# Tuning a minibinder against a Haloplanus dUTPase

The target is deoxyuridine 5'-triphosphate nucleotidohydrolase (dUTPase) from Haloplanus.

Target sequence: MFRAGSFVADHVTPVAPEQIQPNGVDLTVDAIFETRERGRIGRDGKRIGDRAALAPDADADAYVLPAGGYVAEYGETIRIPEGHVGFVYPRSSLMRNGCMLHTAVWDAGYEGRGEGLLVVHHDVEIEPGARIAQLVFAEAAHDGTYDGSYQGERIDG

Starting minibinder, 77 residues: SDPVFDAIAAAEEAYQRLAKRVKAPPEESGLSPAERRAAQEELARFRRFRALVQRALRLLPGEEAREKIRELWREYQ

Computed backbone of the complex, before any changes:
Amino acid sequence: MFRAGSFVADHVTPVAPEQIQPNGVDLTVDAIFETRERGRIGRDGKRIGDRAALAPDADADAYVLPAGGYVAEYGETIRIPEGHVGFVYPRSSLMRNGCMLHTAVWDAGYEGRGEGLLVVHHDVEIEPGARIAQLVFAEAAHDGTYDGSYQGERIDG
Amino acid sequence: SDPVFDAIAAAEEAYQRLAKRVKAPPEESGLSPAERRAAQEELARFRRFRALVQRALRLLPGEEAREKIRELWREYQ
Repeated sequence: MFRAGSFVADHVTPVAPEQIQPNGVDLTVDAIFETRERGRIGRDGKRIGDRAALAPDADADAYVLPAGGYVAEYGETIRIPEGHVGFVYPRSSLMRNGCMLHTAVWDAGYEGRGEGLLVVHHDVEIEPGARIAQLVFAEAAHDGTYDGSYQGERIDG
Repeated sequence: SDPVFDAIAAAEEAYQRLAKRVKAPPEESGLSPAERRAAQEELARFRRFRALVQRALRLLPGEEAREKIRELWREYQ
């Protein structure tokens, strides 16, 4: 069963009333990056390639994004309660402007400021703090809780 | 000095003048609604060029970035 937006909001910090949707919570963009170094995914480990942060264009008061692949960091700390799994989907305005947003499955017990792969098919401008995604929770059985590499990521700022 | 980078600097100055004019009230700017829309599109086109220059600087070492910027300038013109 997917949970109501008010339930999801209890597990997102900060959250403003306009972010609360019937079945989830909108997430904002806090930072955008481009990968600049080759990574490697091995059978027994991984190396995540280095990345460079983009600065918003001061005159546009927005990130000016030519077509390409980016990583978007969300502005909210997300806590996935036990008995649930988290998913993130793009807001329709992002999709309607030629963008895709992909986030890995968020396991029960995860806490952090998460990230999504932002794929831009046609040039777009995105203001810092704009709502780009929606977080939803589903009730789900799980074997244990999240203990992966990204637990607690960026919760302090 | 490099003529391409001198031309880019001049284009940045022209951008700043046009951006200031577009932000001004219509009675001060002298721009019709159609002219304002066209100016906004030209400003956006230069911002895209500027974003691509910044990408080159983020992702490429020194002289490779400079050669990429010269290529980007040729395409922008």

Nothing here has been measured: every structure and every effect on binding is a prediction.

## Helix 2 and its partners on the target

The first mutant combines Y15→H and R55→Y. The binder's Y15, on helix 1, rests against the target's D59. R55, on helix 2, lies against the target's E34, forms a salt bridge with it, and hydrogen bonds to Y70 and the backbone of A67.

The predicted interaction suffers badly, and no reliable bound arrangement emerges. Tyrosine lacks arginine's charge and its several hydrogen bond donors, which makes position 55 a likely culprit, though Y15→H may share the blame. The starting design remains the parent, the best design so far and the base for the next mutant.

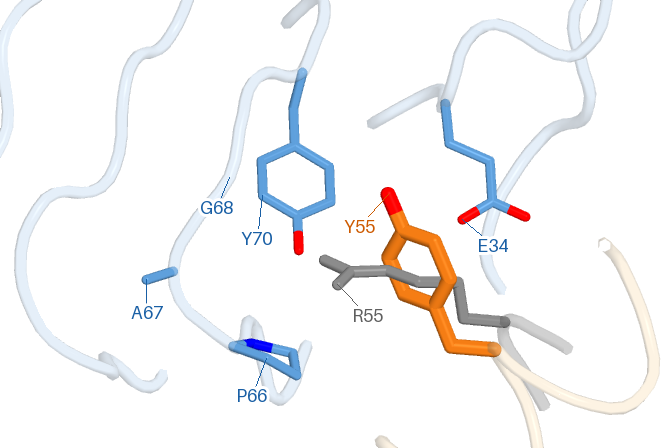
R55→Y, with the old side chain in gray, the new one in orange, and target residues E34, P66, A67, G68 and Y70 in blue. Each close-up shows one of several predicted models, with close polar atoms joined by dashes; the text follows the consensus of the predictions, so the two can differ.

Next come L52→K and R58→Y. The binder's L52 touches the target's P66, while R58 pairs with the target's E34 and leans on its A52 and L54. Together, the mutations are predicted to weaken binding greatly. With no dependable model of the complex, the cause is a guess: one puts a charge against a nonpolar proline ring, and the other removes a salt bridge.

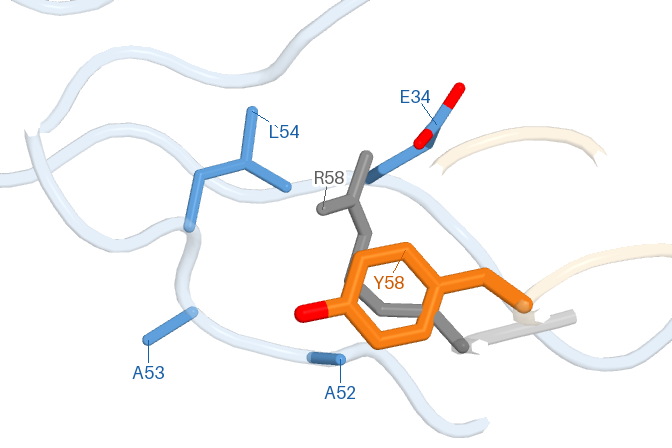
R58→Y beside the target's E34, A52, A53 and L54.

R47→M and R50→K change neighboring turns of helix 2. R47 stretches across the target's D57, A60 and V64 and forms a salt bridge with E125, while R50 pairs with the target's D57 and D59. This form of the binder is expected to grip far less tightly, and it cannot be placed with confidence. Methionine has no charge and lysine is less suited to spanning two carboxylates, so either could be responsible.

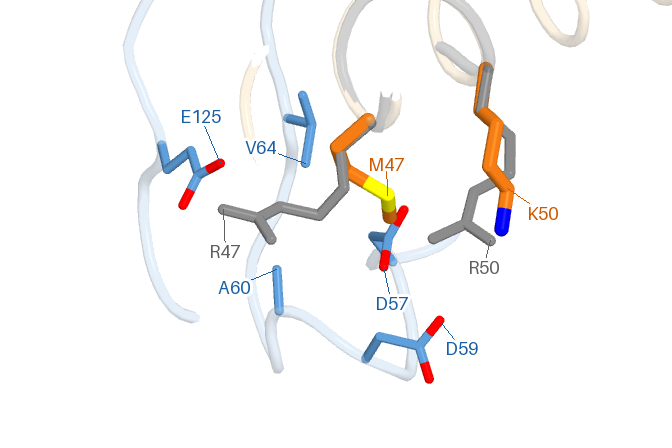
R47→M and R50→K, overlaid on the parent's pose, with target residues D57, D59, A60, V64 and E125.

A51→S adds a hydroxyl to a binder alanine that sits against the target's V64 and P66. The modelled interaction suffers, and the binder's position becomes uncertain. Serine is hardly larger than alanine, so the likely problem is a polar group with no partner on a nonpolar patch.

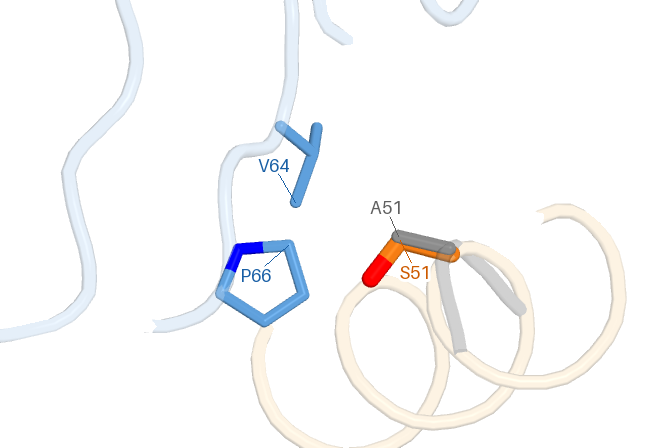
A51→S next to the target's V64 and P66.

R48→Q replaces a binder arginine that lies along the target's D123 and forms a salt bridge with it. The mutation sharply weakens predicted binding, leaving no trustworthy picture of the complex. Glutamine can still hydrogen bond but is shorter and neutral, which suggests that charge or reach matters here.

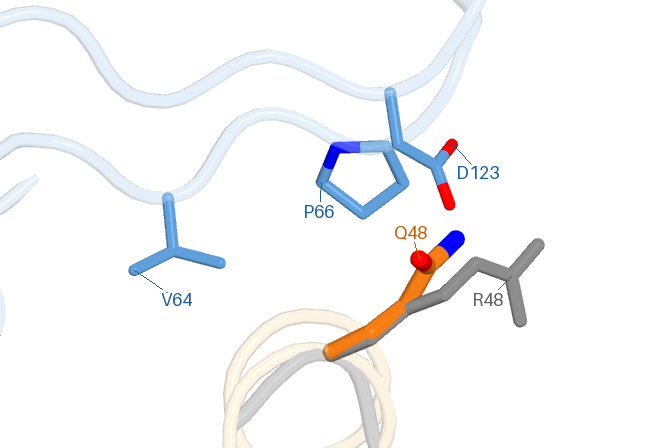
R48→Q, overlaid on the parent's pose, with target residues V64, P66 and D123.

## Around the target's E34

L59→M alters a binder leucine whose only steady contact is the target's R36. The methionine form is predicted to grip more tightly. M59 keeps R36 and also reaches the target's E34 and T35, probably because a longer, unbranched side chain can settle along that stretch. This mutant becomes the parent.

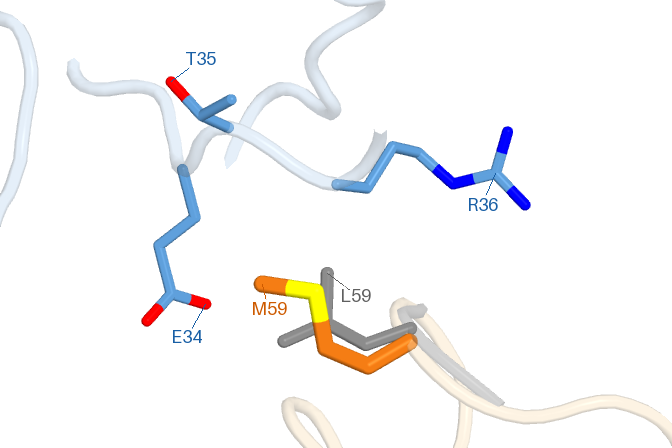
L59→M alongside the target's E34, T35 and R36.

On that background, R55→L swaps out the binder arginine that links the target's E34, Y70 and A67 backbone. The computed interaction suffers heavily, with no convincing bound structure. Leucine offers nonpolar bulk but can make neither the salt bridge nor the hydrogen bonds, so packing alone seems insufficient.

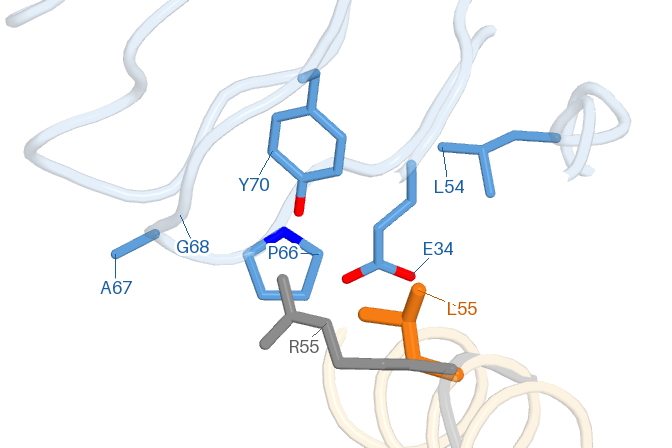
R55→L among target residues E34, L54, P66, A67, G68 and Y70.

R55→N offers the same target partners a polar amide. It too is predicted to weaken binding greatly, and again the binder has no clear placement. Asparagine is neutral and probably too short to span those partners. With the leucine and tyrosine results, this points to a need for arginine's combination of length, charge and donors.

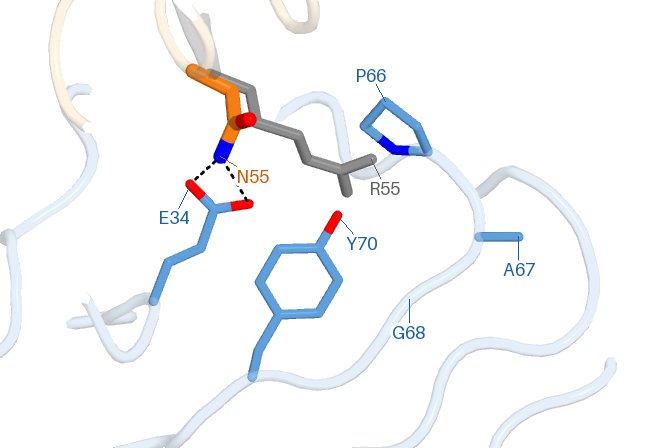
R55→N with the target's E34, P66, A67, G68 and Y70.

## Helix 1, the loop and the start of helix 2

A19→L, on helix 1, arrives with Q40→E, on helix 2. Neither original binder residue has a steady contact with the target. The predicted interaction benefits. L19 now rests on the target's D59, and the binder's Y15 gains a hydrogen bond to that aspartate, while E40 finds no lasting partner. Leucine plausibly fills space beside D59, but its effect cannot be separated from that of E40. Both mutations join M59 in the parent.

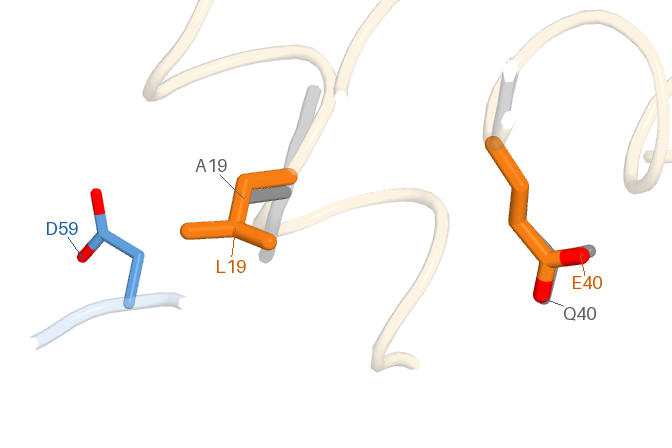
A19→L and Q40→E, with the target's D59.

E27→G removes the side chain from a binder loop residue with no regular target contact. It has essentially no effect on predicted binding and is not kept. G27 also stays off the target. Elsewhere, the target's D59 loses both its hydrogen bond from the binder's Q16 and its like-charge encounter with the binder's E12. Those changes may cancel, or both may be minor.

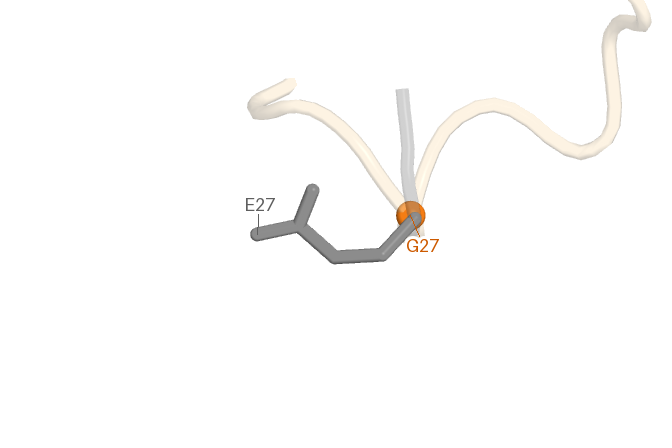
E27→G, with no target residue near enough to draw.

## The patch at the target's V64 and P66

A51→Y puts an aromatic ring where the binder's alanine meets the target's V64 and P66. This form is computed to grip far less tightly. Y51 hydrogen bonds to the target's E34 and touches L54 and P66, but no longer V64. The binder's R55 loses its bond to the target's A67 backbone, and E12 and Q16 again disengage from the target's D59. The ring likely makes its new contacts at the expense of the surrounding fit.

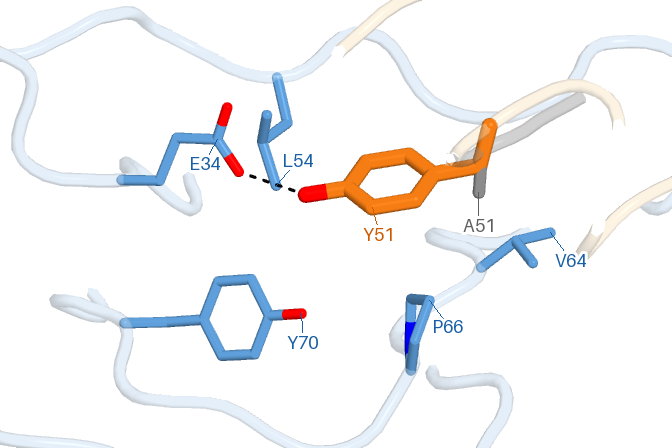
A51→Y amid target residues E34, L54, V64, P66 and Y70.

R47→I changes only the binder arginine that covers the target's D57, A60 and V64 and pairs with E125. The predicted interaction suffers severely, and the bound arrangement is unresolved. Isoleucine might suit V64, but like the earlier methionine it cannot form a salt bridge, which is probably much of what this position contributes.

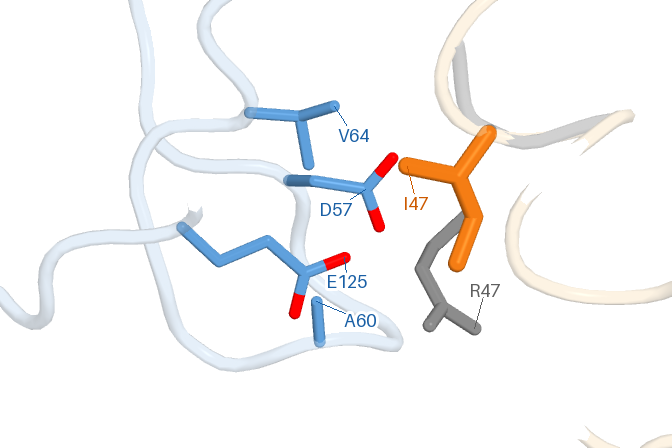
R47→I, overlaid on the parent's pose, with the target's D57, A60, V64 and E125.

A51→V presents a somewhat larger nonpolar group to alanine's partners on the target, V64 and P66. The mutation weakens modelled binding. V51 still touches both, but the binder's R47 comes off V64, and E12 and Q16 part from the target's D59. Even valine appears to crowd the site. Taken with serine and tyrosine, it suggests that position 51 needs to be both small and nonpolar.

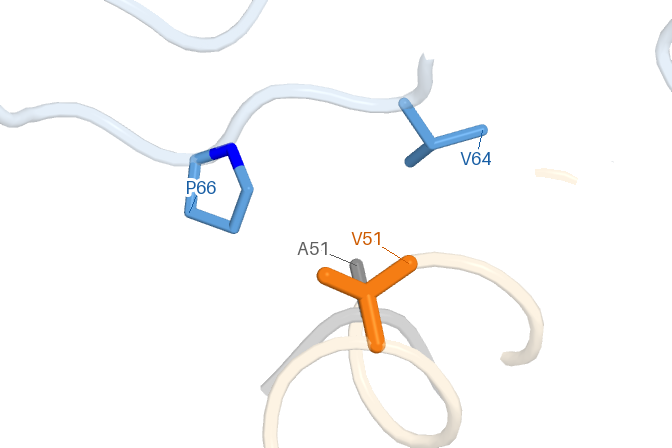
A51→V against the target's V64 and P66.

## The edges of the interface

R58→A trims the binder arginine that forms a salt bridge with the target's E34 and lies on its A52 and L54. The alanine form is expected to hold the target less tightly. A58 only grazes the target's R36 and A52. Elsewhere, the binder's R48 picks up the target's P66, and Q16 loses its bond to the target's D59. The missing salt bridge and packing at position 58 are the simplest explanation.

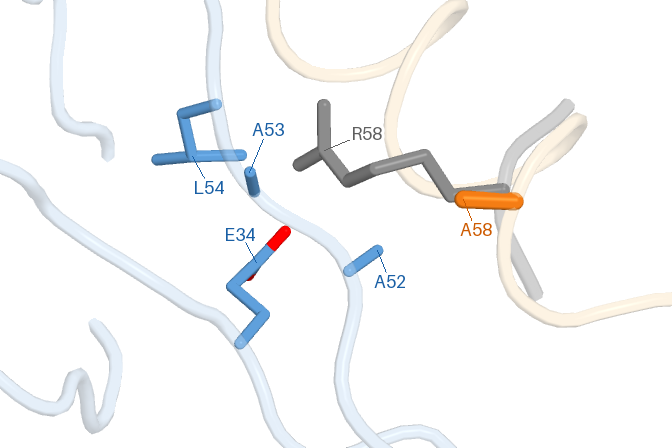
R58→A near target residues E34, A52, A53 and L54.

Q16→K and M59→K place lysines near acidic target residues. In the parent, Q16 hydrogen bonds to the target's D59, and M59 rests on the target's E34 and R36 (its T35 contact comes and goes). The predicted interaction is about unchanged, and the parent stays.

K16 has no steady partner, and K59 merely brushes the target's E34 and T35. The binder's E12 is no longer close to the target's D59, and R58 lifts off the target's A52 and L54. Neither lysine forms a salt bridge, though general attraction to an acidic surface may offset the lost contacts.

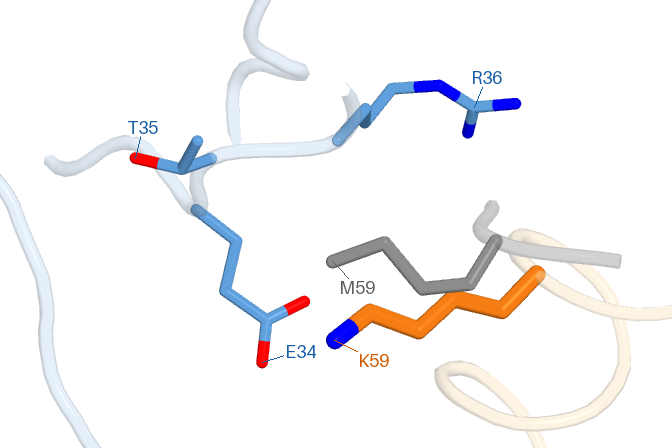
M59→K beside the target's E34, T35 and R36.

L43→N puts a polar side chain at a helix 2 position with no steady target contact. The mutation improves predicted binding and is carried forward. N43 does not engage the target either, and the binder's R58 loses its packing against the target's A52 and L54, so the contacts do not explain the gain.

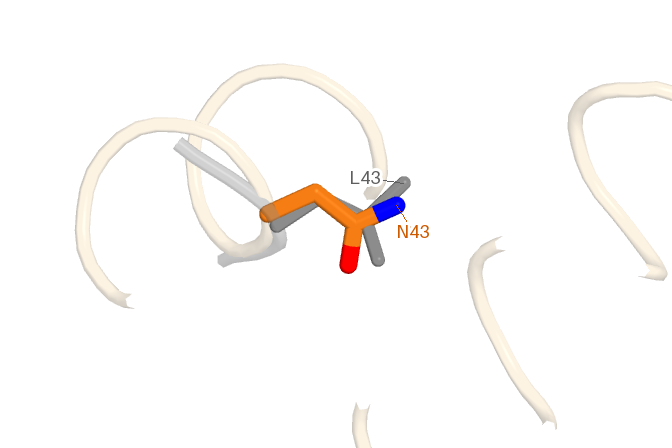
L43→N, with no target residue within drawing range.

The next mutant pairs A44→V with R58→Y. The binder's A44 only skims the target's E125, and R58 now holds just its salt bridge to the target's E34. This form is predicted to grip far less tightly. V44 skims E125 as before, while Y58 lies on the target's A52 and L54 without pairing with E34. As with R58→A, the lost charge is the likely cause, although valine, a poor helix former, may add to the damage.

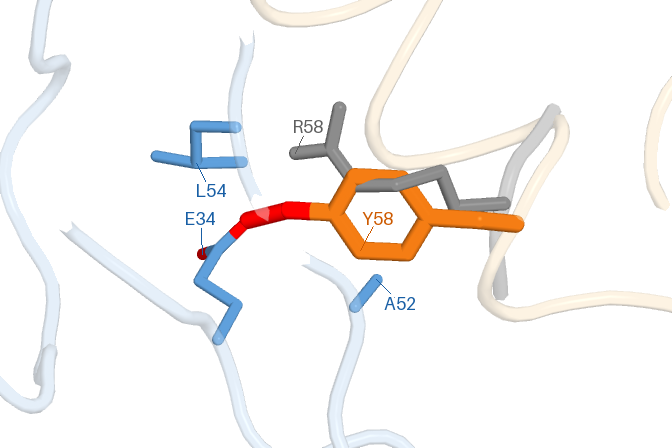
R58→Y with target residues E34, A52 and L54.

L19→I exchanges the binder leucine that rests on the target's D59 for its isomer. The computed interaction suffers. I19 still touches D59, and the binder's R58 and M59 even regain the target's L54 and T35, respectively, so the contacts offer no clear reason. Isoleucine branches closer to the backbone and may simply sit less well in helix 1.

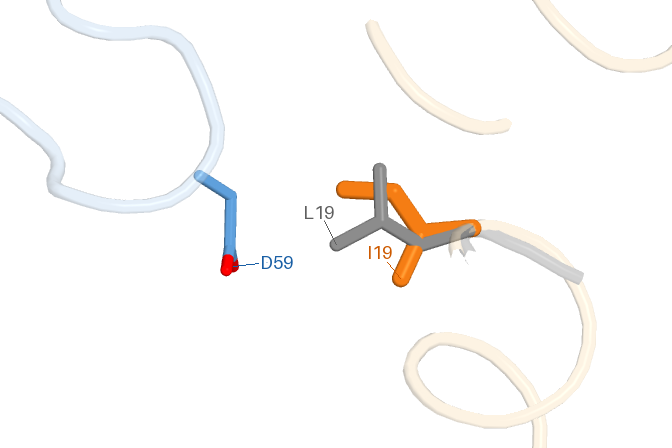
L19→I next to the target's D59.

## The whole interface

The best design carries A19→L, Q40→E, L43→N and L59→M. It is predicted to bind far better than the starting design, and its interface is modelled with confidence. That model also shows a hydrogen bond from the binder's K23 to the backbone of the target's D59.

Final sequence: SDPVFDAIAAAEEAYQRLLKRVKAPPEESGLSPAERRAAEEENARFRRFRALVQRALRMLPGEEAREKIRELWREYQ

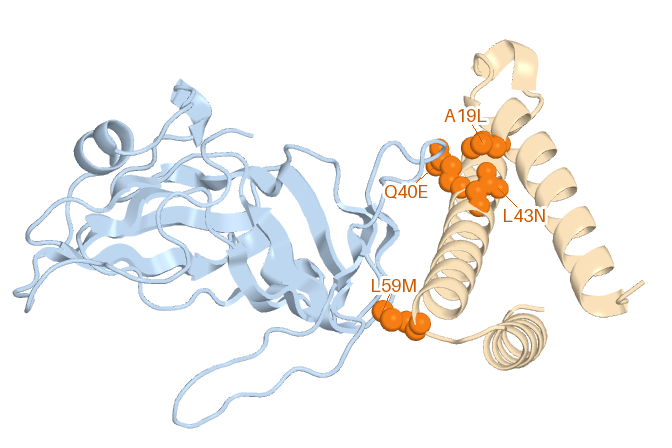
The final complex, with the target in pale blue, the binder in pale orange, and side chains that differ from the start as orange spheres.

## What this target wants from a binder

The predictions favor a helix that brings arginines to the target's acidic residues: R47 to E125, R48 to D123, R50 to D57 and D59, and both R55 and R58 to E34. Single mutations support arginine at positions 47, 48, 55 and 58, while R50 is only ever changed alongside R47. Amid these charges, the target's V64 and P66 are best met by alanine at binder position 51, with L52 beside it.

At the edges, the predictions favor methionine over leucine at binder position 59, and leucine over isoleucine at 19, where it joins Y15 against the target's D59. Positions 16 and 27 look tolerant, and N43 shows that a residue without direct contacts can still improve predicted binding.

They argue against trading the interface arginines for neutral side chains, whether polar, aliphatic or aromatic, and against adding bulk or polarity at position 51. Extra packing appears to help only when the salt bridges and the close central fit are preserved.